Researcher: The surface in question belongs to a Caenorhabditis FLYWCH-type domain-containing protein. A 73-residue, two-helix minibinder covers a proline-rich loop, the strand and loop that follow it, and a short helix, and also reaches the hydrophobic N-terminal stretch.

Target: MIFYLLLILISTVLASEEQHAPPILVGGSYTLSTNYEGARNSTGIKRLLYSDDSRWQFFHFCTKDGKNKDKCGAWVDENDKKIAGANNNVKQVEDGTEISKMQLSDSGRYSRHPSDPVKEALEWVVVSVQEGPKPPPPTY

Starting binder: GLSPEELERWRLEFRKEYRRQAERFRVYMLRRFDAAGGDPEEQARIAAEYQRRRKEFERNVQEYFEREWRRRQ

Here is the predicted structure of the unmutated complex.
């Protein structure tokens, strides 16, 4: 336990390029953490999918007054038009936003919305969804 | 060695913990970035430090996962 790799690895991590978050298995969940002061003005999350990297997609949180009900609670494009077939299993949780039941097509870059361009390197997270390894053949 | 079901459970728990630690680190670095407000050179250094440390973390976690996966089969 004391040489638990994550304690050691956290203190020595170097990073560049893509893959900011651990791989997610198909059907799994990822929580984009926003429990820092600069994220208090978030109104949703946004993404660029690898499968559709030509357009921004937004998931707006539904306001309690219901004024944004036509665009909240589902992935929408820049014109607030709902994205057909999108995985809308997205909910606010205590420390951020949980995306669940993820599929390969949910792979891409994710950030709080609005994001701060000055903090782009830290606020953008690459999420990779992958199939799990197959079991090895039995050996008897 | 673990049964196929025990191995799958171990893998899922490992990935959950790795995701949790990665997010804690990201938030820690974001809080440092915010605390350096008014000092753009320090903020740039923090952003570069995050990128370097995150890549090493990802590499080391993958190596650890592969070693422990083999050991448990």
């Amino acid at each position: 336990m004391i040489f638990y790799l994550l304690l050691i690895l956290i203190s020595t991590v170097l990073a560049s390029e893509e893959q900011h978050a651990p791989p997610i298995l198909v059907g799994g969940s990822y929580t984009l953490s926003t429990n820092y002061e600069g994220a208090r003005n978030s109104t949703g999350i946004k993404r660029l999918l690898y499968s559709d990297d030509s357009r921004w997609q937004f998931f707006h949180f539904c306001t309690k007054d219901g004024k944004n009900k036509d665009k909240c609670g589902a992935w929408v494009d820049e014109n607030d038009k709902k994205i057909a077939g999108a995985n809308n299993n997205v909910k606010q949780v205590e420390d951020g936003t949980e995306i669940s039941k993820m599929q390969l097509s949910d792979s891409g870059r994710y950030s709080r919305h609005p994001s701060d361009p000055v903090k782009e390197a830290l606020e953008w997270v690459v999420v990779s969804v992958q199939e799990g390894p197959k079991p090895p053949p039995p050996t008897y | 060695g673990l049964s196929p079901e025990e191995l799958e459970r171990w893998r899922l728990e490992f990935r959950k913990e790795y995701r949790r630690q990665a997010e804690r680190f990201r938030v820690y670095m974001l809080r440092r970035f915010d605390a350096a407000g008014g000092d753009p050179e320090e903020q740039a250094r923090i952003a570069a430090e995050y990128q370097r440390r995150r890549k090493e973390f990802e590499r080391n976690v993958q190596e650890y996962f592969e070693r422990e996966w083999r050991r448990r089969q």

Modeller: Every structure and binding outcome here is a computed estimate, and none is measured. Each trial is compared with the current lead, initially the starting binder.

Researcher: Binder L30, in the first helix, nestles against target Y36, K119 and L122. Would the L30E variant bind less well?

Modeller: Yes, it is predicted to bind less well. No reliable bound arrangement emerges, but a carboxylate probably suits these aromatic and aliphatic surfaces poorly, even with a lysine nearby.

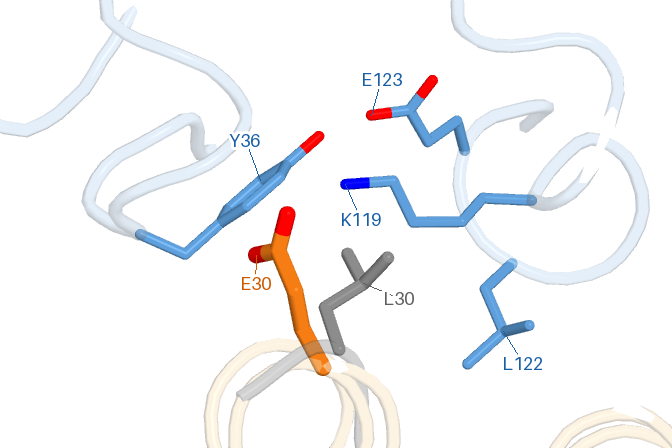
L30E overlaid on the earlier pose near target Y36, K119 and L122, with the old side chain gray, the new one orange and target residues blue. Here and below, any dashes link polar atoms that lie close in one sampled model; the description keeps to bonds found in a majority of the models.

Researcher: In the second helix, binder R54 lies against target H20 and hydrogen-bonds to it. What's the likely effect of R54E?

Modeller: Likely a loss in binding. The binder's placement becomes uncertain. Glutamate is shorter and oppositely charged, so it presumably cannot reproduce arginine's reach and hydrogen bonding.

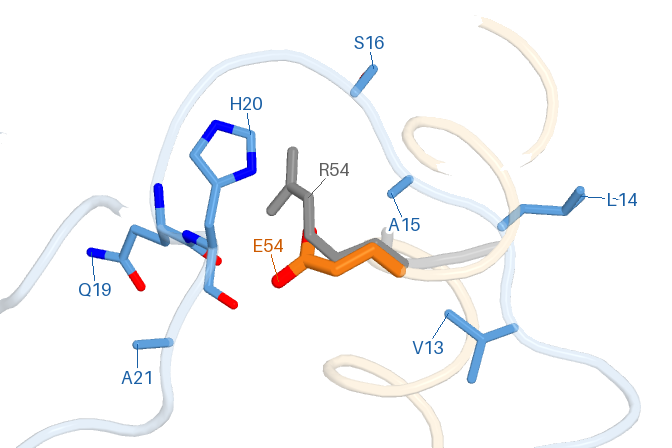
R54E overlaid on the earlier pose near target Q19, H20 and A21.

Researcher: Binder R31, in the first helix, hydrogen-bonds to the backbone of target N35. What is the expected outcome of R31T?

Modeller: Probably diminished binding. There is no dependable structure to inspect, though threonine may be too short to reach that loop.

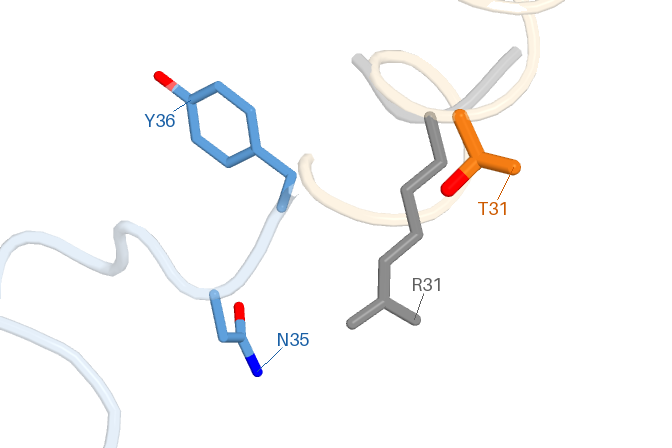
R31T overlaid on the earlier pose near target N35 and Y36.

Researcher: Binder F57, in the second helix, rests on target L9 and V13. Is the F57I variant a stronger binder than the current lead?

Modeller: No, it is predicted to be equivalent and is not kept. A backbone-to-backbone hydrogen bond with target L14 replaces that packing. Binder F65 gains contact with target T139, while binder R11 loses target P133. The aromatic ring seems dispensable.

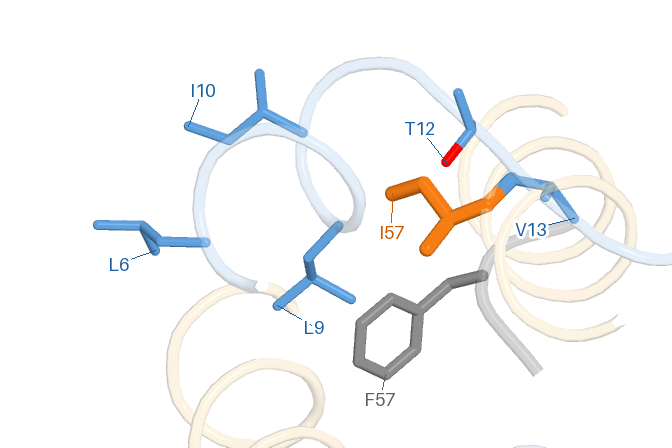
F57I with target L6, L9 and V13.

Researcher: Next door, binder E56 touches target V13 and L14. Would E56Y hurt how the binder sticks?

Modeller: No, likely no real effect, so the current lead stands. Tyrosine only grazes target T12 and V13, apparently burying too little of its ring to help.

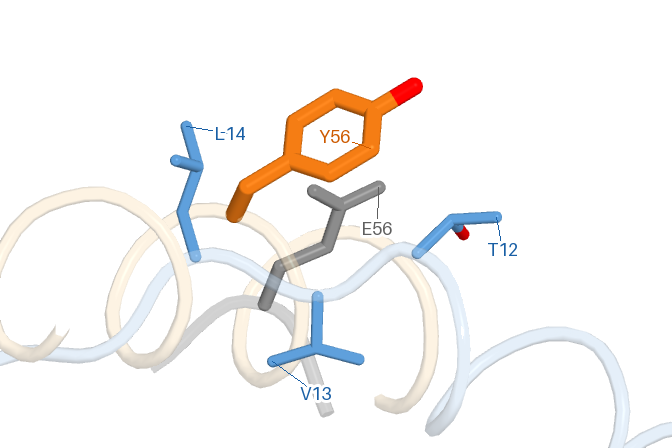
E56Y with target T12, V13 and L14.

Researcher: Binder Q51, in the second helix, meets A121 in the target's short helix and hydrogen-bonds to its backbone. What does Q51F do to binding?

Modeller: It weakens predicted binding, leaving the complex poorly defined. Phenylalanine cannot supply a side-chain hydrogen bond like glutamine's, and its bulk may also fit badly.

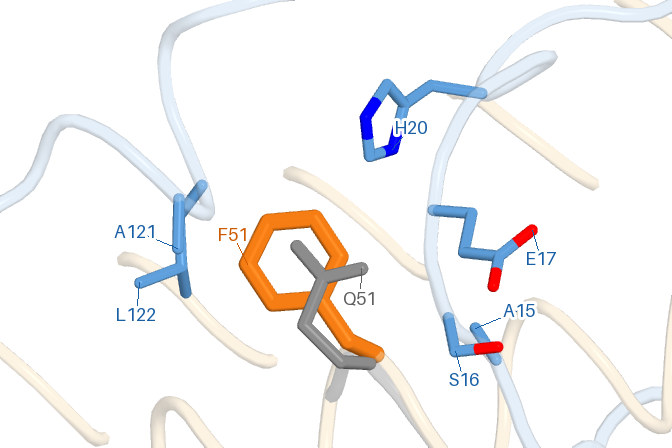
Q51F overlaid on the earlier pose near target H20, A121 and L122.

Researcher: The adjacent binder residue, R52, just brushes target V13 and L14. Would the R52K variant bind less well?

Modeller: No, it should bind about as well, and it is not carried forward. Lysine finds no lasting target contact. The binder shifts, losing its R11 contact with target P133, its Q21 contact with target L6 and its E23 hydrogen bond to target S33. The contacts don't explain why this costs so little.

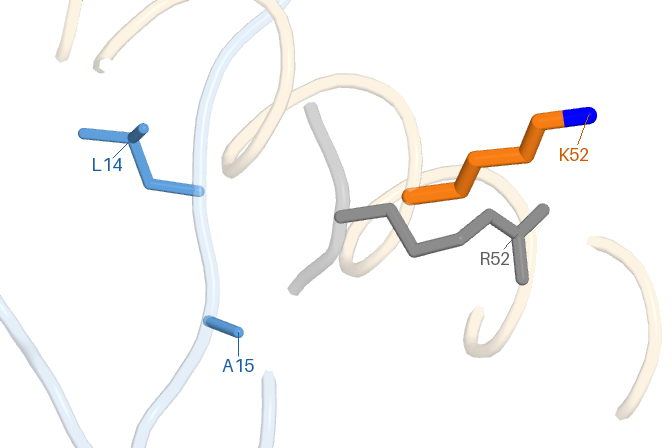
R52K with target L14 and A15.

Researcher: Binder E17, in the first helix, makes only glancing contact with target L6. What's the likely effect of E17K?

Modeller: Likely a loss in binding, with no trustworthy placement on the target. So faint a contact doesn't account for it, though reversing the charge might disturb the binder's own arginine-rich helix.

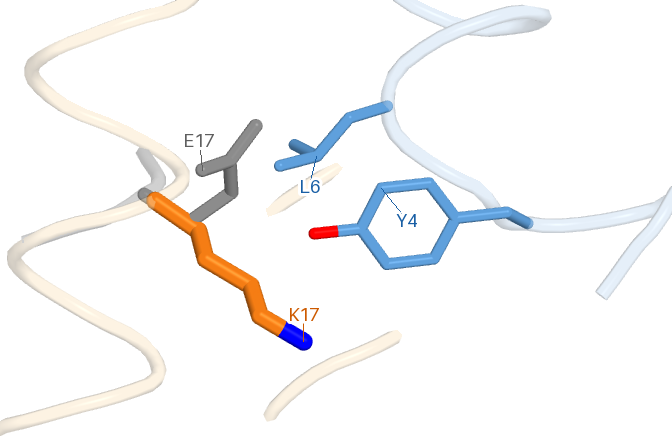
Binder E17K overlaid on the earlier pose near target Y4 and L6.

Researcher: Further along that helix, binder M29 skims target L122. What is the expected outcome of M29G?

Modeller: Probably diminished binding. The bound geometry is unresolved. Removing methionine may deprive neighbouring interface residues of support, and glycine tends to loosen helices.

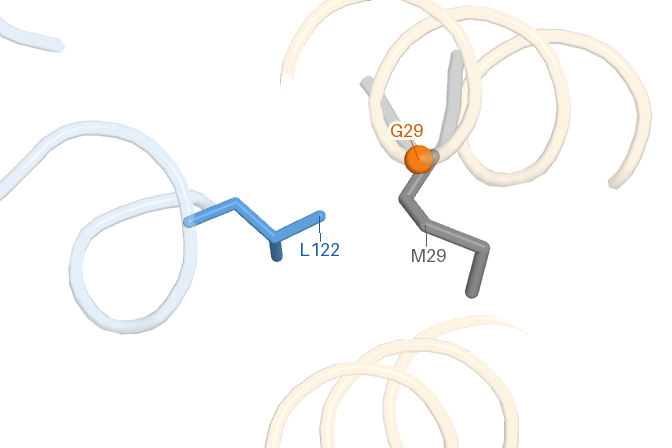
M29G overlaid on the earlier pose near target L122.

Researcher: Binder R15, in the first helix, lies on target P23 and L25 and hydrogen-bonds to the P23 backbone. Is the R15F variant a stronger binder?

Modeller: Yes, it is predicted to be stronger and becomes the current lead. The binder shifts, with F15 against target P23. The hydrogen bond and L25 contact go, as does binder V27's contact with target S33. Aromatic rings stack well on proline, which may outweigh those losses.

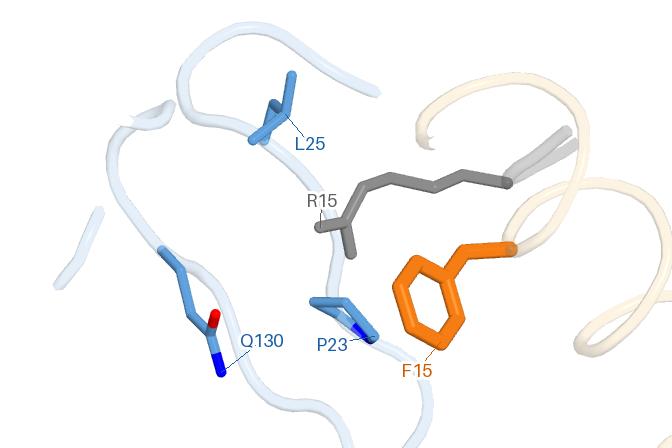
R15F with target P23, L25 and Q130.

Researcher: In this lead, binder M29 still only grazes target L122. Would M29E hurt binding?

Modeller: Yes, it's predicted to hurt badly, and no convincing complex forms. Glutamate is comfortable in helices, so taken with the glycine result, this suggests that methionine's nonpolar bulk matters, perhaps within the binder itself.

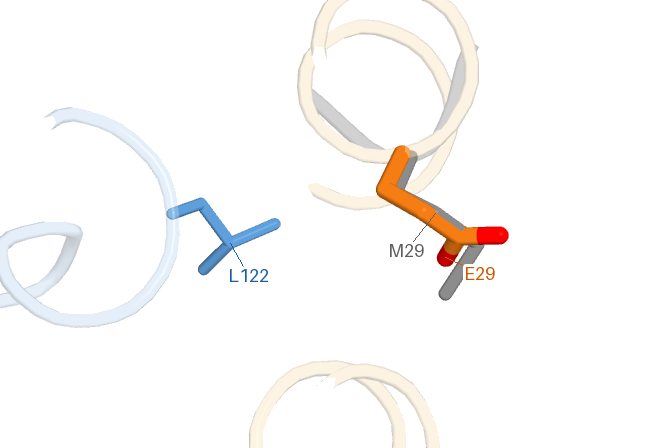
M29E overlaid on the earlier pose near target L122.

Researcher: Binder Y18, in the first helix, sits against P22 in the target's proline-rich loop. What does Y18K do to binding?

Modeller: It greatly strengthens predicted binding, so the current lead is now R15F/Y18K. Lysine still touches target P22, but the binder settles differently. Its R11 gains target L25, and its R54 gains contact with target Q19 and a hydrogen bond to the target's H20 backbone. The benefit may come from this wider adjustment.

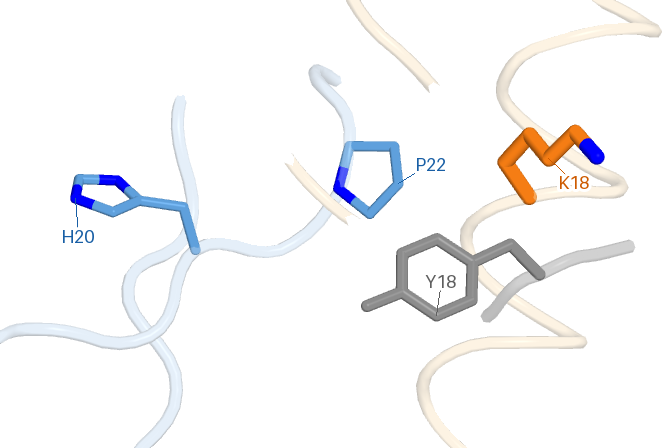
Y18K with target H20 and P22.

Researcher: Binder R11, early in the first helix, now contacts target L25 and P133. Would the R11Q variant bind less well?

Modeller: No, about as well in the prediction, and R11 stays. Glutamine keeps both contacts, suggesting that they need no positive charge. Binder R54 loses its bond to the target's H20 backbone and binder E58 loses target Q19, without evident cost.

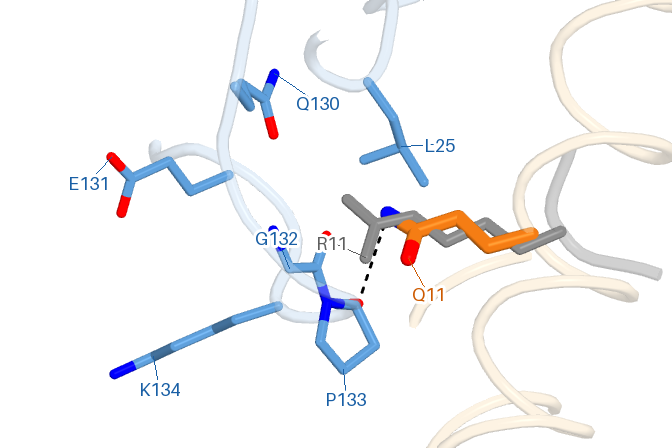
R11Q with target L25, Q130 and P133.

Researcher: Binder E23, midway along the first helix, hydrogen-bonds to Y30 and S33 on the target's strand, including the S33 backbone. What's the likely effect of E23I?

Modeller: Likely a large loss in binding. The binder has no well-defined position. Isoleucine's side chain cannot accept hydrogen bonds, so the substitution probably removes a polar anchor.

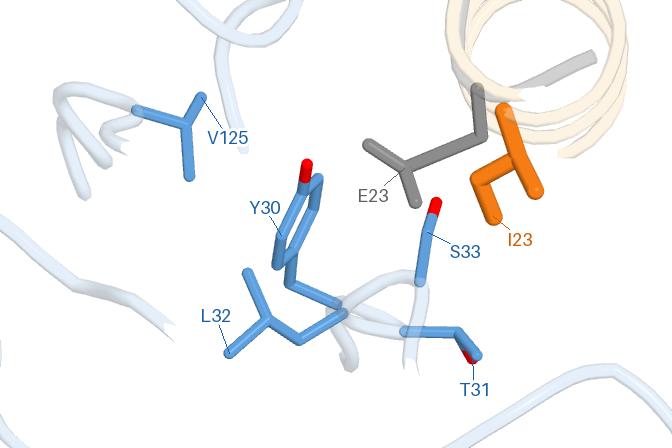
E23I with target Y30, S33 and V125.

Researcher: Binder K55, in the second helix, lightly touches target E17 and Q19. What is the expected outcome of K55R?

Modeller: Probably diminished binding. Arginine holds no consistent target contact, and binder R54 loses its bond to the target's H20 backbone. R11Q loses that bond harmlessly, so the explanation is incomplete, but positive charge alone seems insufficient here.

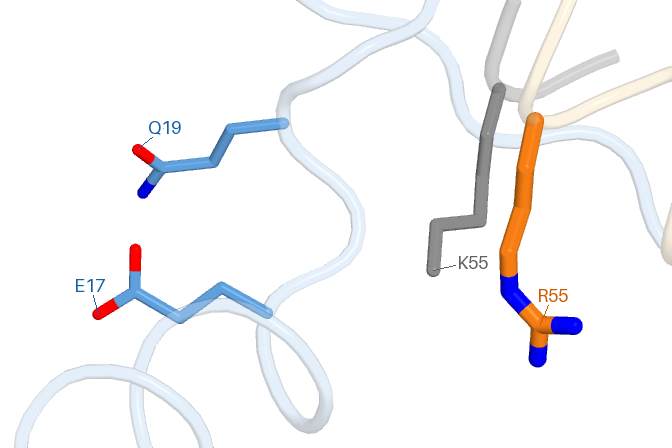
K55R with target E17 and Q19.

Researcher: Binder Y50, in the same helix, leans on target Q19 and L122. Is the Y50D variant a stronger binder?

Modeller: No, it is predicted to be far weaker. Aspartate retains only target L122. Binder R54 trades its bond to the target's H20 backbone for bonds to Q19 and the L122 backbone, while binder E58 and W69 lose target Q19 and P133, respectively. A small, charged group probably cannot fill the space between the target's loop and helix as the ring does.

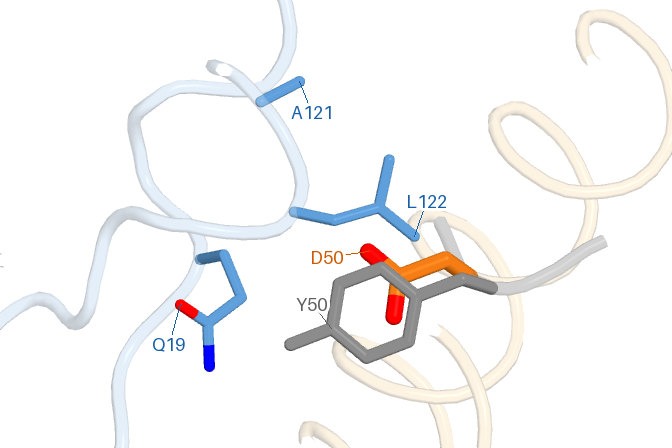
Y50D with target Q19, A121 and L122.

Researcher: Binder L12, in the first helix, touches target L25. Would L12R hurt how the binder sticks?

Modeller: No, it's predicted to help, actually, and it joins the current lead. Arginine keeps the L25 contact, plausibly through its aliphatic stem. Binder R19 gains a hydrogen bond to the target's S29 backbone, which may contribute, although binder E58 loses target Q19.

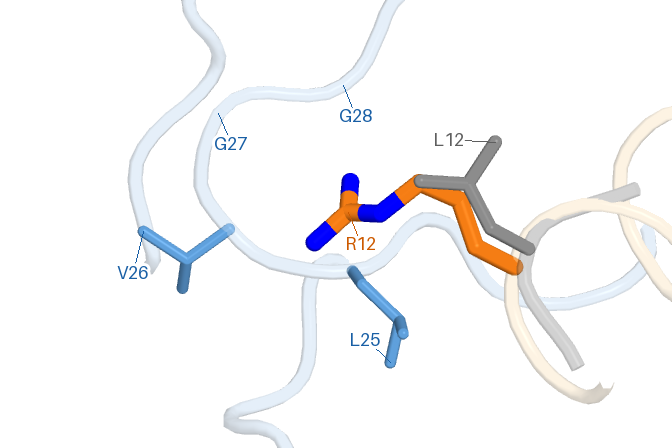
L12R with target L25, V26, G27 and G28.

Researcher: Which design ranks highest overall?

Modeller: L12R/R15F/Y18K, which has a confidently modelled interface and is predicted to bind far better than the start.

Its sequence: GLSPEELERWRREFFKEKRRQAERFRVYMLRRFDAAGGDPEEQARIAAEYQRRRKEFERNVQEYFEREWRRRQ

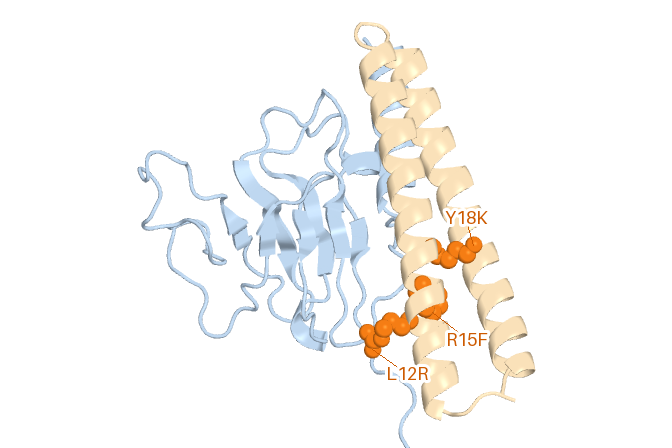
The whole final complex, with the target pale blue, the binder pale orange and the L12R/R15F/Y18K side chains as orange spheres.

Researcher: What does this target want from a binder?

Modeller: Along the target's proline-rich loop, the predictions favor an aromatic ring at binder position 15 and long, positively charged side chains at 12 and 18. Further along the first helix, they favor the hydrogen-bond acceptor E23 facing target Y30 and S33, nonpolar M29 and L30 near target L122, and a long donor, R31, reaching the target's N35 backbone.

On the second helix, they favor aromatic Y50 between target Q19 and L122, polar Q51 at the target's A121 backbone, arginine at 54 beside target H20, and lysine at 55, which forms a salt bridge with target E17 in the final model. Binder positions 11, 52, 56 and 57 tolerate the substitutions tried.

The predictions argue against acidic residues at binder positions 29, 30, 50 and 54, hydrophobic replacements at 23 and 51, glycine at 29 and a short side chain at 31. They also disfavor lysine at 17 and arginine at 55, so light contact with the target does not mean a position is free to change.